# A nanobody against an FeS cluster biogenesis domain-containing protein

The starting design is a nanobody that rests its CDR3 loop on a largely nonpolar patch of its target, an FeS cluster biogenesis domain-containing protein.

Target: MELHISSLAKERLKKSLGDQPGYFKLFYDTEGCGCNGIIVILIVDQPEQFDVEIDSNLFPFLVDPKQQHNLDESMKLDAEENYPAYKLSSDSNSFGSNIRVRDIRGSKTTTDESSSCLLS

Starting nanobody: EVQLVESGGGLVQPGGSLRLSCAASGFTGKLGSMSWVRQAPGKGLEWVATISGSIKDADYVDSVKGRFTISRDNAKKSLYLQMNSLRAEDTAVYYCAKAAYRPIPPLYRGQGTLVTVSS

Predicted complex (target, then binder):
Amino acid sequence: MELHISSLAKERLKKSLGDQPGYFKLFYDTEGCGCNGIIVILIVDQPEQFDVEIDSNLFPFLVDPKQQHNLDESMKLDAEENYPAYKLSSDSNSFGSNIRVRDIRGSKTTTDESSSCLLS
Amino acid sequence: EVQLVESGGGLVQPGGSLRLSCAASGFTGKLGSMSWVRQAPGKGLEWVATISGSIKDADYVDSVKGRFTISRDNAKKSLYLQMNSLRAEDTAVYYCAKAAYRPIPPLYRGQGTLVTVSS
């Protein structure tokens, strides 16, 4: 499983990560107001026990193996030029076009109470 | 069981060279990104270098650029670090690690191999 990250996306991901320790994770979020699941890029303090690596041309991403079936073996991550969003796709699928980074490092709450649905 | 086993450490004089090796086992898929990290006596863990899996892009901490070369052999599930022009400040325990990249900590690391640079 691998992720090809565009040059613009690399620059923006580095800015979001900053200088503090952390891990990127692709998260398929099914919570909310009845929308289908959406992809979010999390920055977390620690891997979950069974998190799996997605190899990339920058830093690795994590994914919950229970959510791997929602993704493809080879994917691309592109950044939008005019706003802070990403597009995740493969040769055969699109997984979202308004993907956001959510940095949850330093959060003491394990439950995210976000109930909003985001449409592209 | 996932295992990373380092070898090739030892005592070397300043200006000398060493080649570190790492054998990976117990992984059920592709290894992904592999890294070398080091810990000098009384110091924290320092990221040294990373090489991506299928793309084989490499990146290094500034203090070793031009002196160290990371490489891998995916068929042998092996990782290497060629260290040239060694300095006293390179003295550390060197760890083979999975998925480290500053400031991203390793997901796994081995037991380490000691490199001592001393006259």

Numbering is sequential along each chain, not by an antibody scheme. In CDR3, Tyr101 lies against target Phe59, Ile104 sits among target Leu17, Tyr23 and Phe59, and Lys98 forms a salt bridge with target Glu53. Ser33 in CDR1 and Gly53 in CDR2 hydrogen-bond to target Asp55.

All structures and changes in binding here come from computation, not measurement. Each round makes replacements in the template, the best design so far.

## CDR3 and the nonpolar patch

Round 1 makes Tyr101→Met, and the computed result is weaker binding. The tyrosine ring leans on target Phe59, and a flexible methionine may be a poor substitute for that flat surface. The variant cannot be placed reliably, so its contacts are unknown.

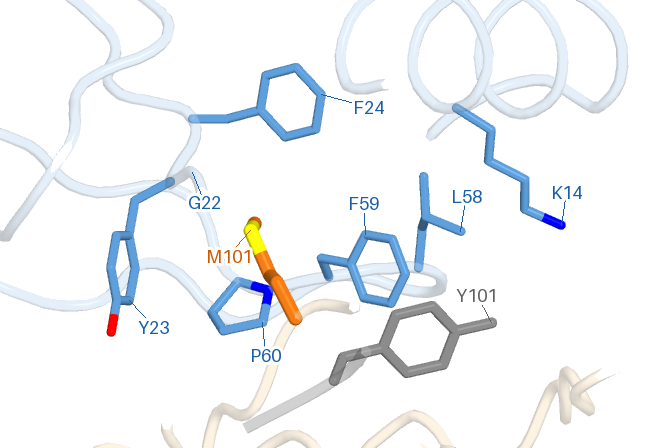
Tyr101→Met near target Leu58, Phe59 and Pro60, with the old side chain gray, the new one orange and target residues blue. In every panel, a dashed line is a polar contact in that particular model; a bond that most other predictions lack is treated as absent in the text.

In round 2, Ala99→Leu/Ile104→Arg is predicted to perform worse than the template. It enlarges a side chain touching target Pro60 and puts a charge where isoleucine meets target Leu17, Tyr23 and Phe59. Either could hurt, and no dependable structure shows what happens.

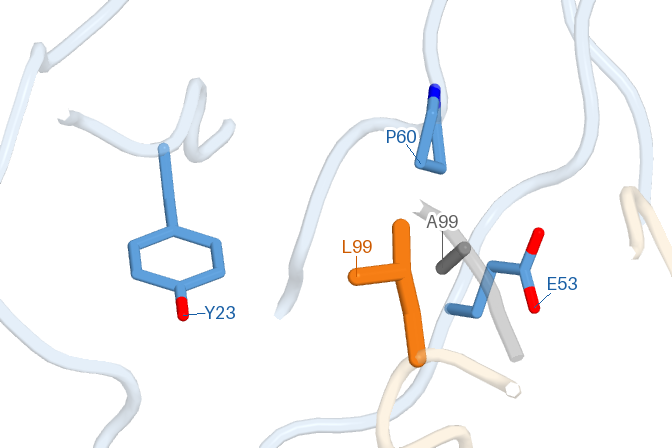
Ala99→Leu, overlaid on the template's pose, near target Tyr23, Glu53 and Pro60.

With Pro106→Met in round 3, the nanobody is expected to bind more loosely. The proline only grazes target Tyr23, and the variant's placement is uncertain, so contacts do not explain the loss. Proline's rigid backbone may help shape the loop.

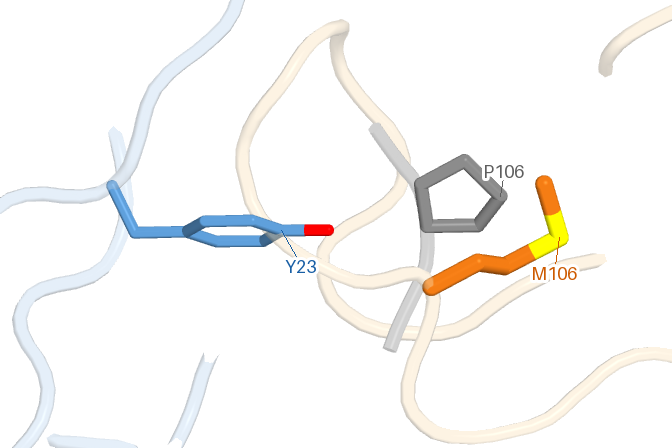
Pro106→Met, overlaid on the template's pose, beside target Tyr23.

Round 4, Ile104→Leu, gives weaker computed binding. No trustworthy pose emerges, but leucine matches isoleucine in size and greasiness, which suggests that the position of the branch matters against target Leu17, Tyr23 and Phe59.

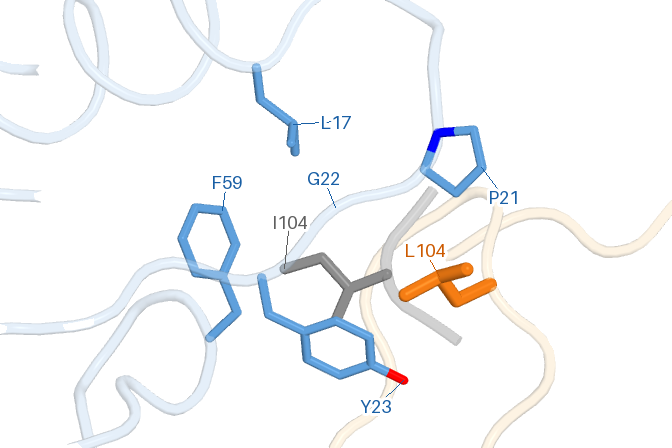
Ile104→Leu among target Leu17, Tyr23 and Phe59.

## CDR1 and CDR2 along the target's Glu53–Leu58 loop

The Ser52→Arg variant of round 5 is predicted to fare worse than the template. This CDR2 serine just brushes target Asp55 and Ser56. Arginine might seem a good partner for the aspartate, but it may lack room; its actual position is unresolved.

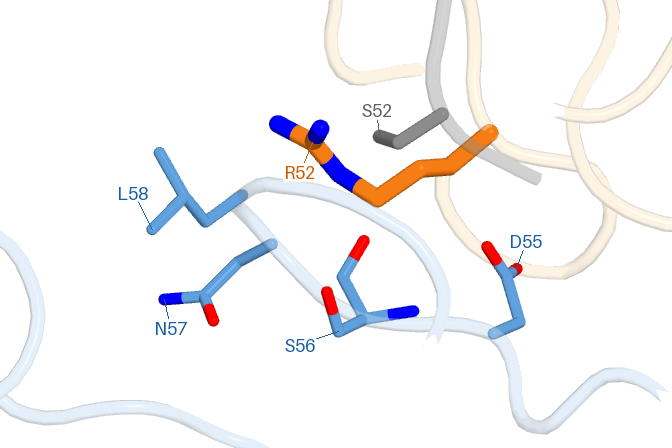
Ser52→Arg near target Asp55, Ser56, Asn57 and Leu58.

With Ser33→Val in round 6, the nanobody is expected to bind far more tightly. Position 33 keeps its backbone hydrogen bond to target Glu53 and trades the bond to Asp55 for packing against Ser56 and Leu58. Binder Asp57 also settles against target Asn57 and Leu58. Covering the leucine with a small nonpolar group is apparently worth more than the hydroxyl's bond. This variant becomes the template.

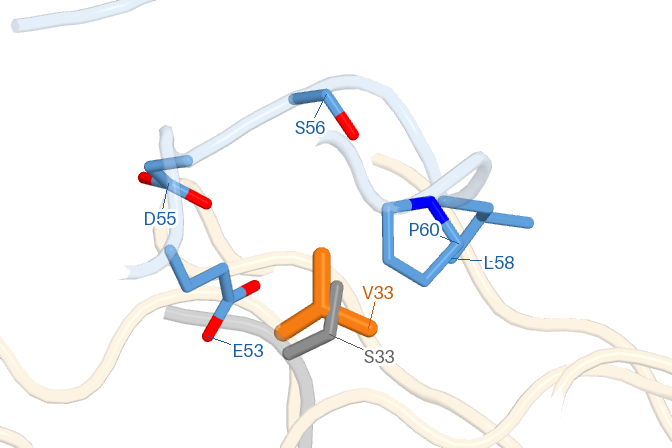
Ser33→Val with target Glu53, Asp55, Ser56 and Leu58.

## Around the target's Lys10–Gly22 stretch

Round 7, Pro103→Asn, gives tighter computed binding. In the template, this CDR3 proline rests on target Leu17. Asparagine keeps that contact, packs against Asp19 and hydrogen-bonds to the backbone of Gly18 and Asp19, while its own backbone pairs with target Gly22. Proline cannot donate hydrogen bonds, so the gain plausibly comes from satisfying this loop's backbone. Asn103 is carried forward.

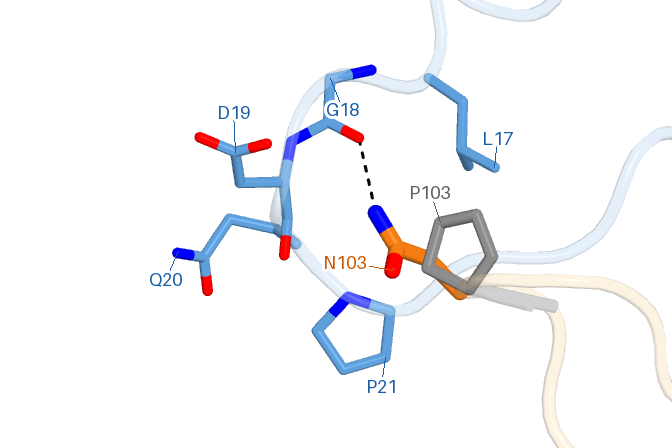
Pro103→Asn beside target Leu17, Gly18, Asp19 and Gln20.

In round 8, Asp57→Ile is predicted to perform on par with the template. Isoleucine keeps this CDR2 position against target Leu58 but gives up a salt bridge to target Lys10, which appeared in the previous round. That bridge may be worth little, or nonpolar contact may offset its loss. The template keeps Asp57.

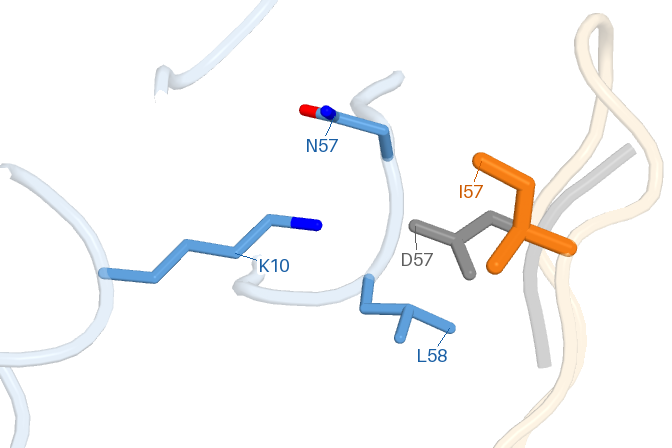
Asp57→Ile near target Lys10, Asn57 and Leu58.

Round 9 repeats Ile104→Leu on the current template, and the nanobody is expected to bind far more loosely. Isoleucine now touches target Phe24 and Pro60 as well as Leu17, Tyr23 and Phe59, whereas the leucine variant has no reliable placement. A snugger pocket may be less forgiving of altered shape.

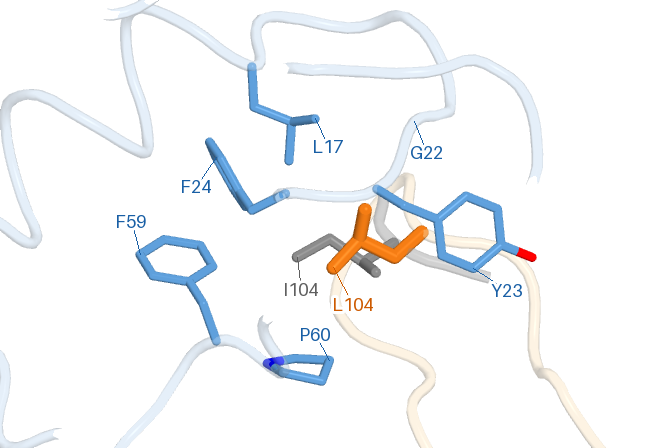
Ile104→Leu among target Leu17, Tyr23, Phe24, Phe59 and Pro60.

## The target's Asn57–Pro60 segment

For Ser52→Gly/Asp57→Glu in round 10, computation gives tighter binding. Glu57 retains the salt bridge to target Lys10 and engages target Asn57 through packing and both side-chain and backbone hydrogen bonds. Ser52 lies against that asparagine in the template, while glycine hardly reaches it. Binder Gly53 also gains a backbone bond with target Ser56. Glycine may make room for the longer glutamate, but neither replacement is tested alone. Both enter the template.

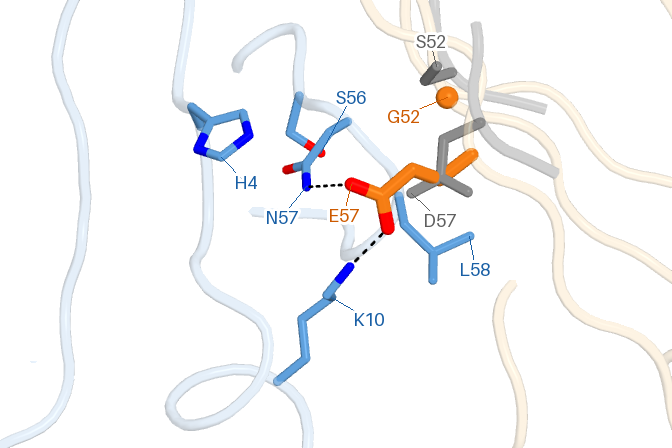
Ser52→Gly/Asp57→Glu with target Lys10, Ser56, Asn57 and Leu58.

Round 11's Tyr101→Lys variant is predicted to do worse than the template. Tyrosine spans target Leu58, Phe59 and Pro60, while lysine reaches only Phe59. As with methionine, a narrow chain seems unable to stand in for a broad ring.

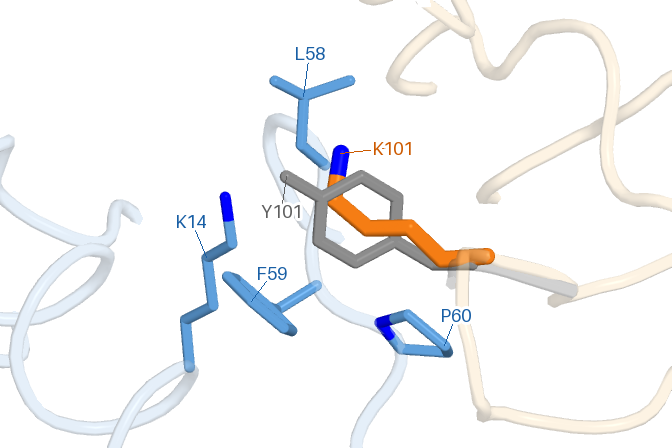
Tyr101→Lys near target Lys14, Leu58, Phe59 and Pro60.

With Asp59→Trp in round 12, the nanobody is expected to bind far more loosely. This CDR2 position keeps its contact with target Leu58 and adds Asn57, but binder Val33 and Thr50 both lose Leu58. The salt bridge from binder Lys30 to target Glu2 also disappears. The bulky ring probably displaces well-seated neighbors.

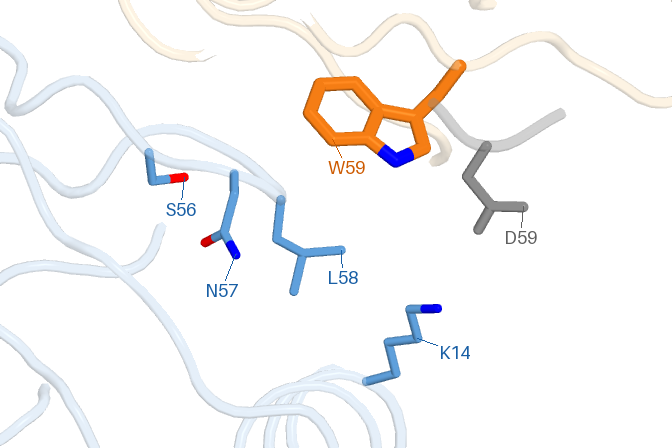
Asp59→Trp near target Lys14, Asn57 and Leu58.

## The CDR3 pocket and its surroundings

Round 13, Glu57→Asn/Asn103→Ile, gives weaker computed binding. Binder position 57 loses its salt bridge to target Lys10 and its hydrogen bonds to target Asn57. Ile103 still lies along the target loop around Asp19, but without the bonds to its backbone. Both sites shed polar contacts, so the blame cannot be divided.

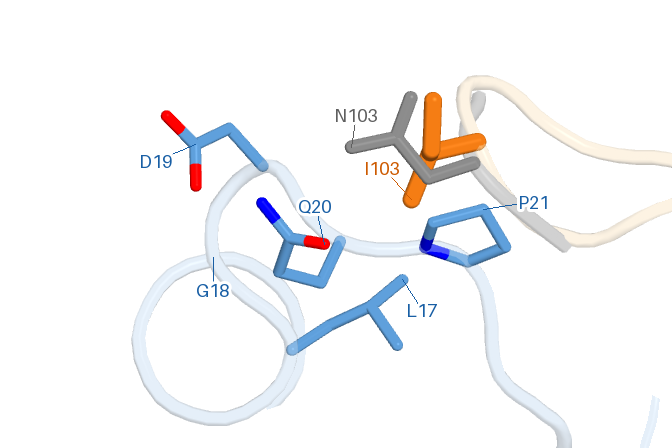
Asn103→Ile beside target Leu17, Asp19, Gln20 and Pro21.

In round 14, Leu107→Tyr is predicted to perform worse than the template. Leucine touches target Tyr23 and Leu62. Tyrosine keeps Leu62, reaches Pro47 and hydrogen-bonds to the backbone of Asp51, but leaves Tyr23. Covering that target ring may matter more than the added contacts.

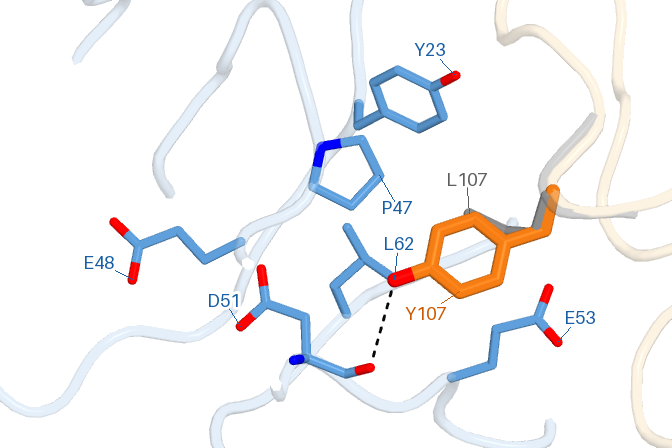
Leu107→Tyr with target Tyr23, Pro47, Asp51 and Leu62.

With Ile104→Phe in round 15, the nanobody is expected to hold the target far more loosely. The ring retains target Tyr23, Phe24 and Pro60 but loses Leu17 and Phe59, and binder Asn103 loses its bond to the backbone of target Asp19. Together with the leucine results, this suggests that the pocket selects for shape as well as hydrophobicity.

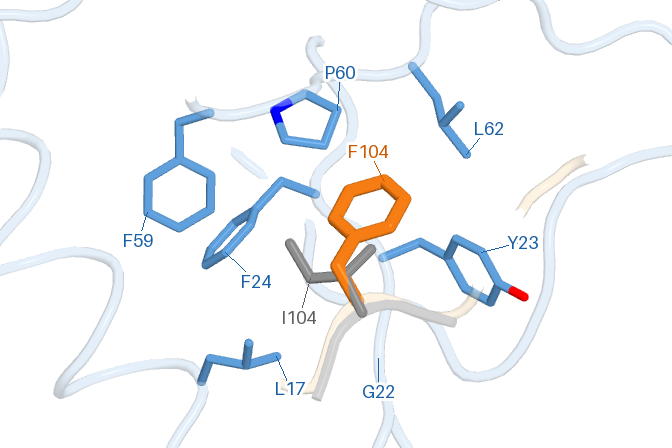
Ile104→Phe among target Leu17, Tyr23, Phe24, Phe59 and Pro60.

For Ala100→Tyr in round 16, computed binding is far weaker. Alanine scarcely meets target Pro60, whereas tyrosine presses on Tyr23, Glu53, Pro60 and Leu62. Meanwhile, binder Val33 and Gly53 lose their hold on target Ser56, and Lys30 its bridge to target Glu2. The added bulk may lever CDR1 and CDR2 out of position.

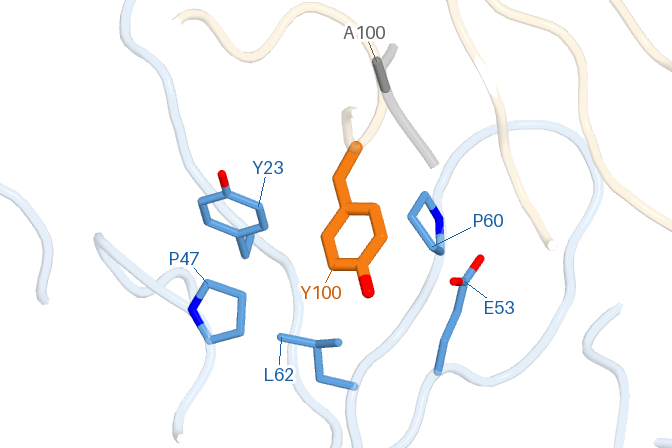
Ala100→Tyr with target Tyr23, Glu53, Pro60 and Leu62.

## CDR2 at target Leu58

Round 17's Thr50→Arg variant is predicted to fare far worse than the template. Threonine simply rests on target Leu58. Arginine adds hydrogen bonds to the backbone of target Ser56, Asn57 and Leu58, but binder Val33 comes away from Ser56 and Leu58, and the Lys30 bridge to target Glu2 is lost. The new bonds probably cannot repay the cost of crowding a large charged group into this spot.

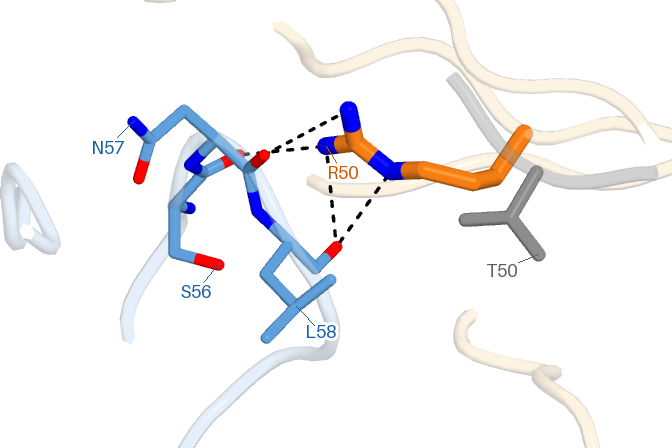
Thr50→Arg beside target Ser56, Asn57 and Leu58.

## The whole interface

The best design in the series is that of round 10, carrying Ser33→Val/Ser52→Gly/Asp57→Glu/Pro103→Asn. Its predicted binding is far better than the starting design's, and its interface is modelled with confidence.

Final nanobody: EVQLVESGGGLVQPGGSLRLSCAASGFTGKLGVMSWVRQAPGKGLEWVATIGGSIKEADYVDSVKGRFTISRDNAKKSLYLQMNSLRAEDTAVYYCAKAAYRNIPPLYRGQGTLVTVSS

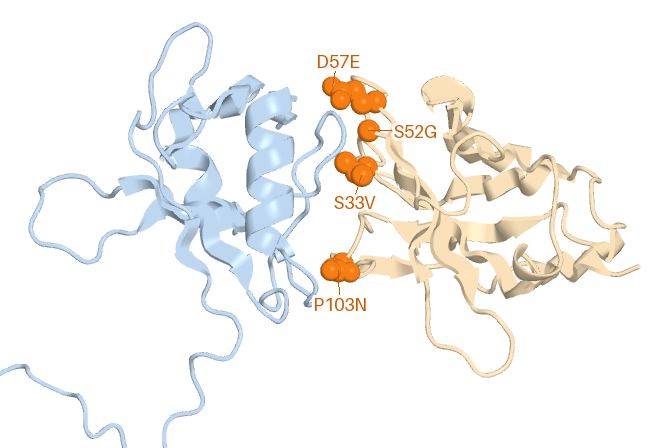
The final complex, with the target pale blue, the nanobody pale orange and side chains that differ from the start as orange spheres.

The predictions favor a closely fitted nonpolar core in CDR3: isoleucine at 104, a broad ring like tyrosine at 101 over target Leu58–Pro60, and leucine at 107 against target Tyr23. They also favor keeping alanine at 100 and proline at 106, although both make little contact in the templates where they are replaced. Around target Leu58, they prefer compact binder side chains, with valine at 33 and threonine at 50.

At the rim, they favor polar groups that reach the target's loops: asparagine at 103, and glutamate at 57 together with glycine at 52. Binder Lys30 and Lys98 supply salt bridges, though neither is varied.

What the predictions disfavor is reshaping position 104 or adding bulk at 50, 52, 59 or 100. A large side chain can gain contacts of its own while costing its neighbors theirs, so judge each replacement across the whole interface.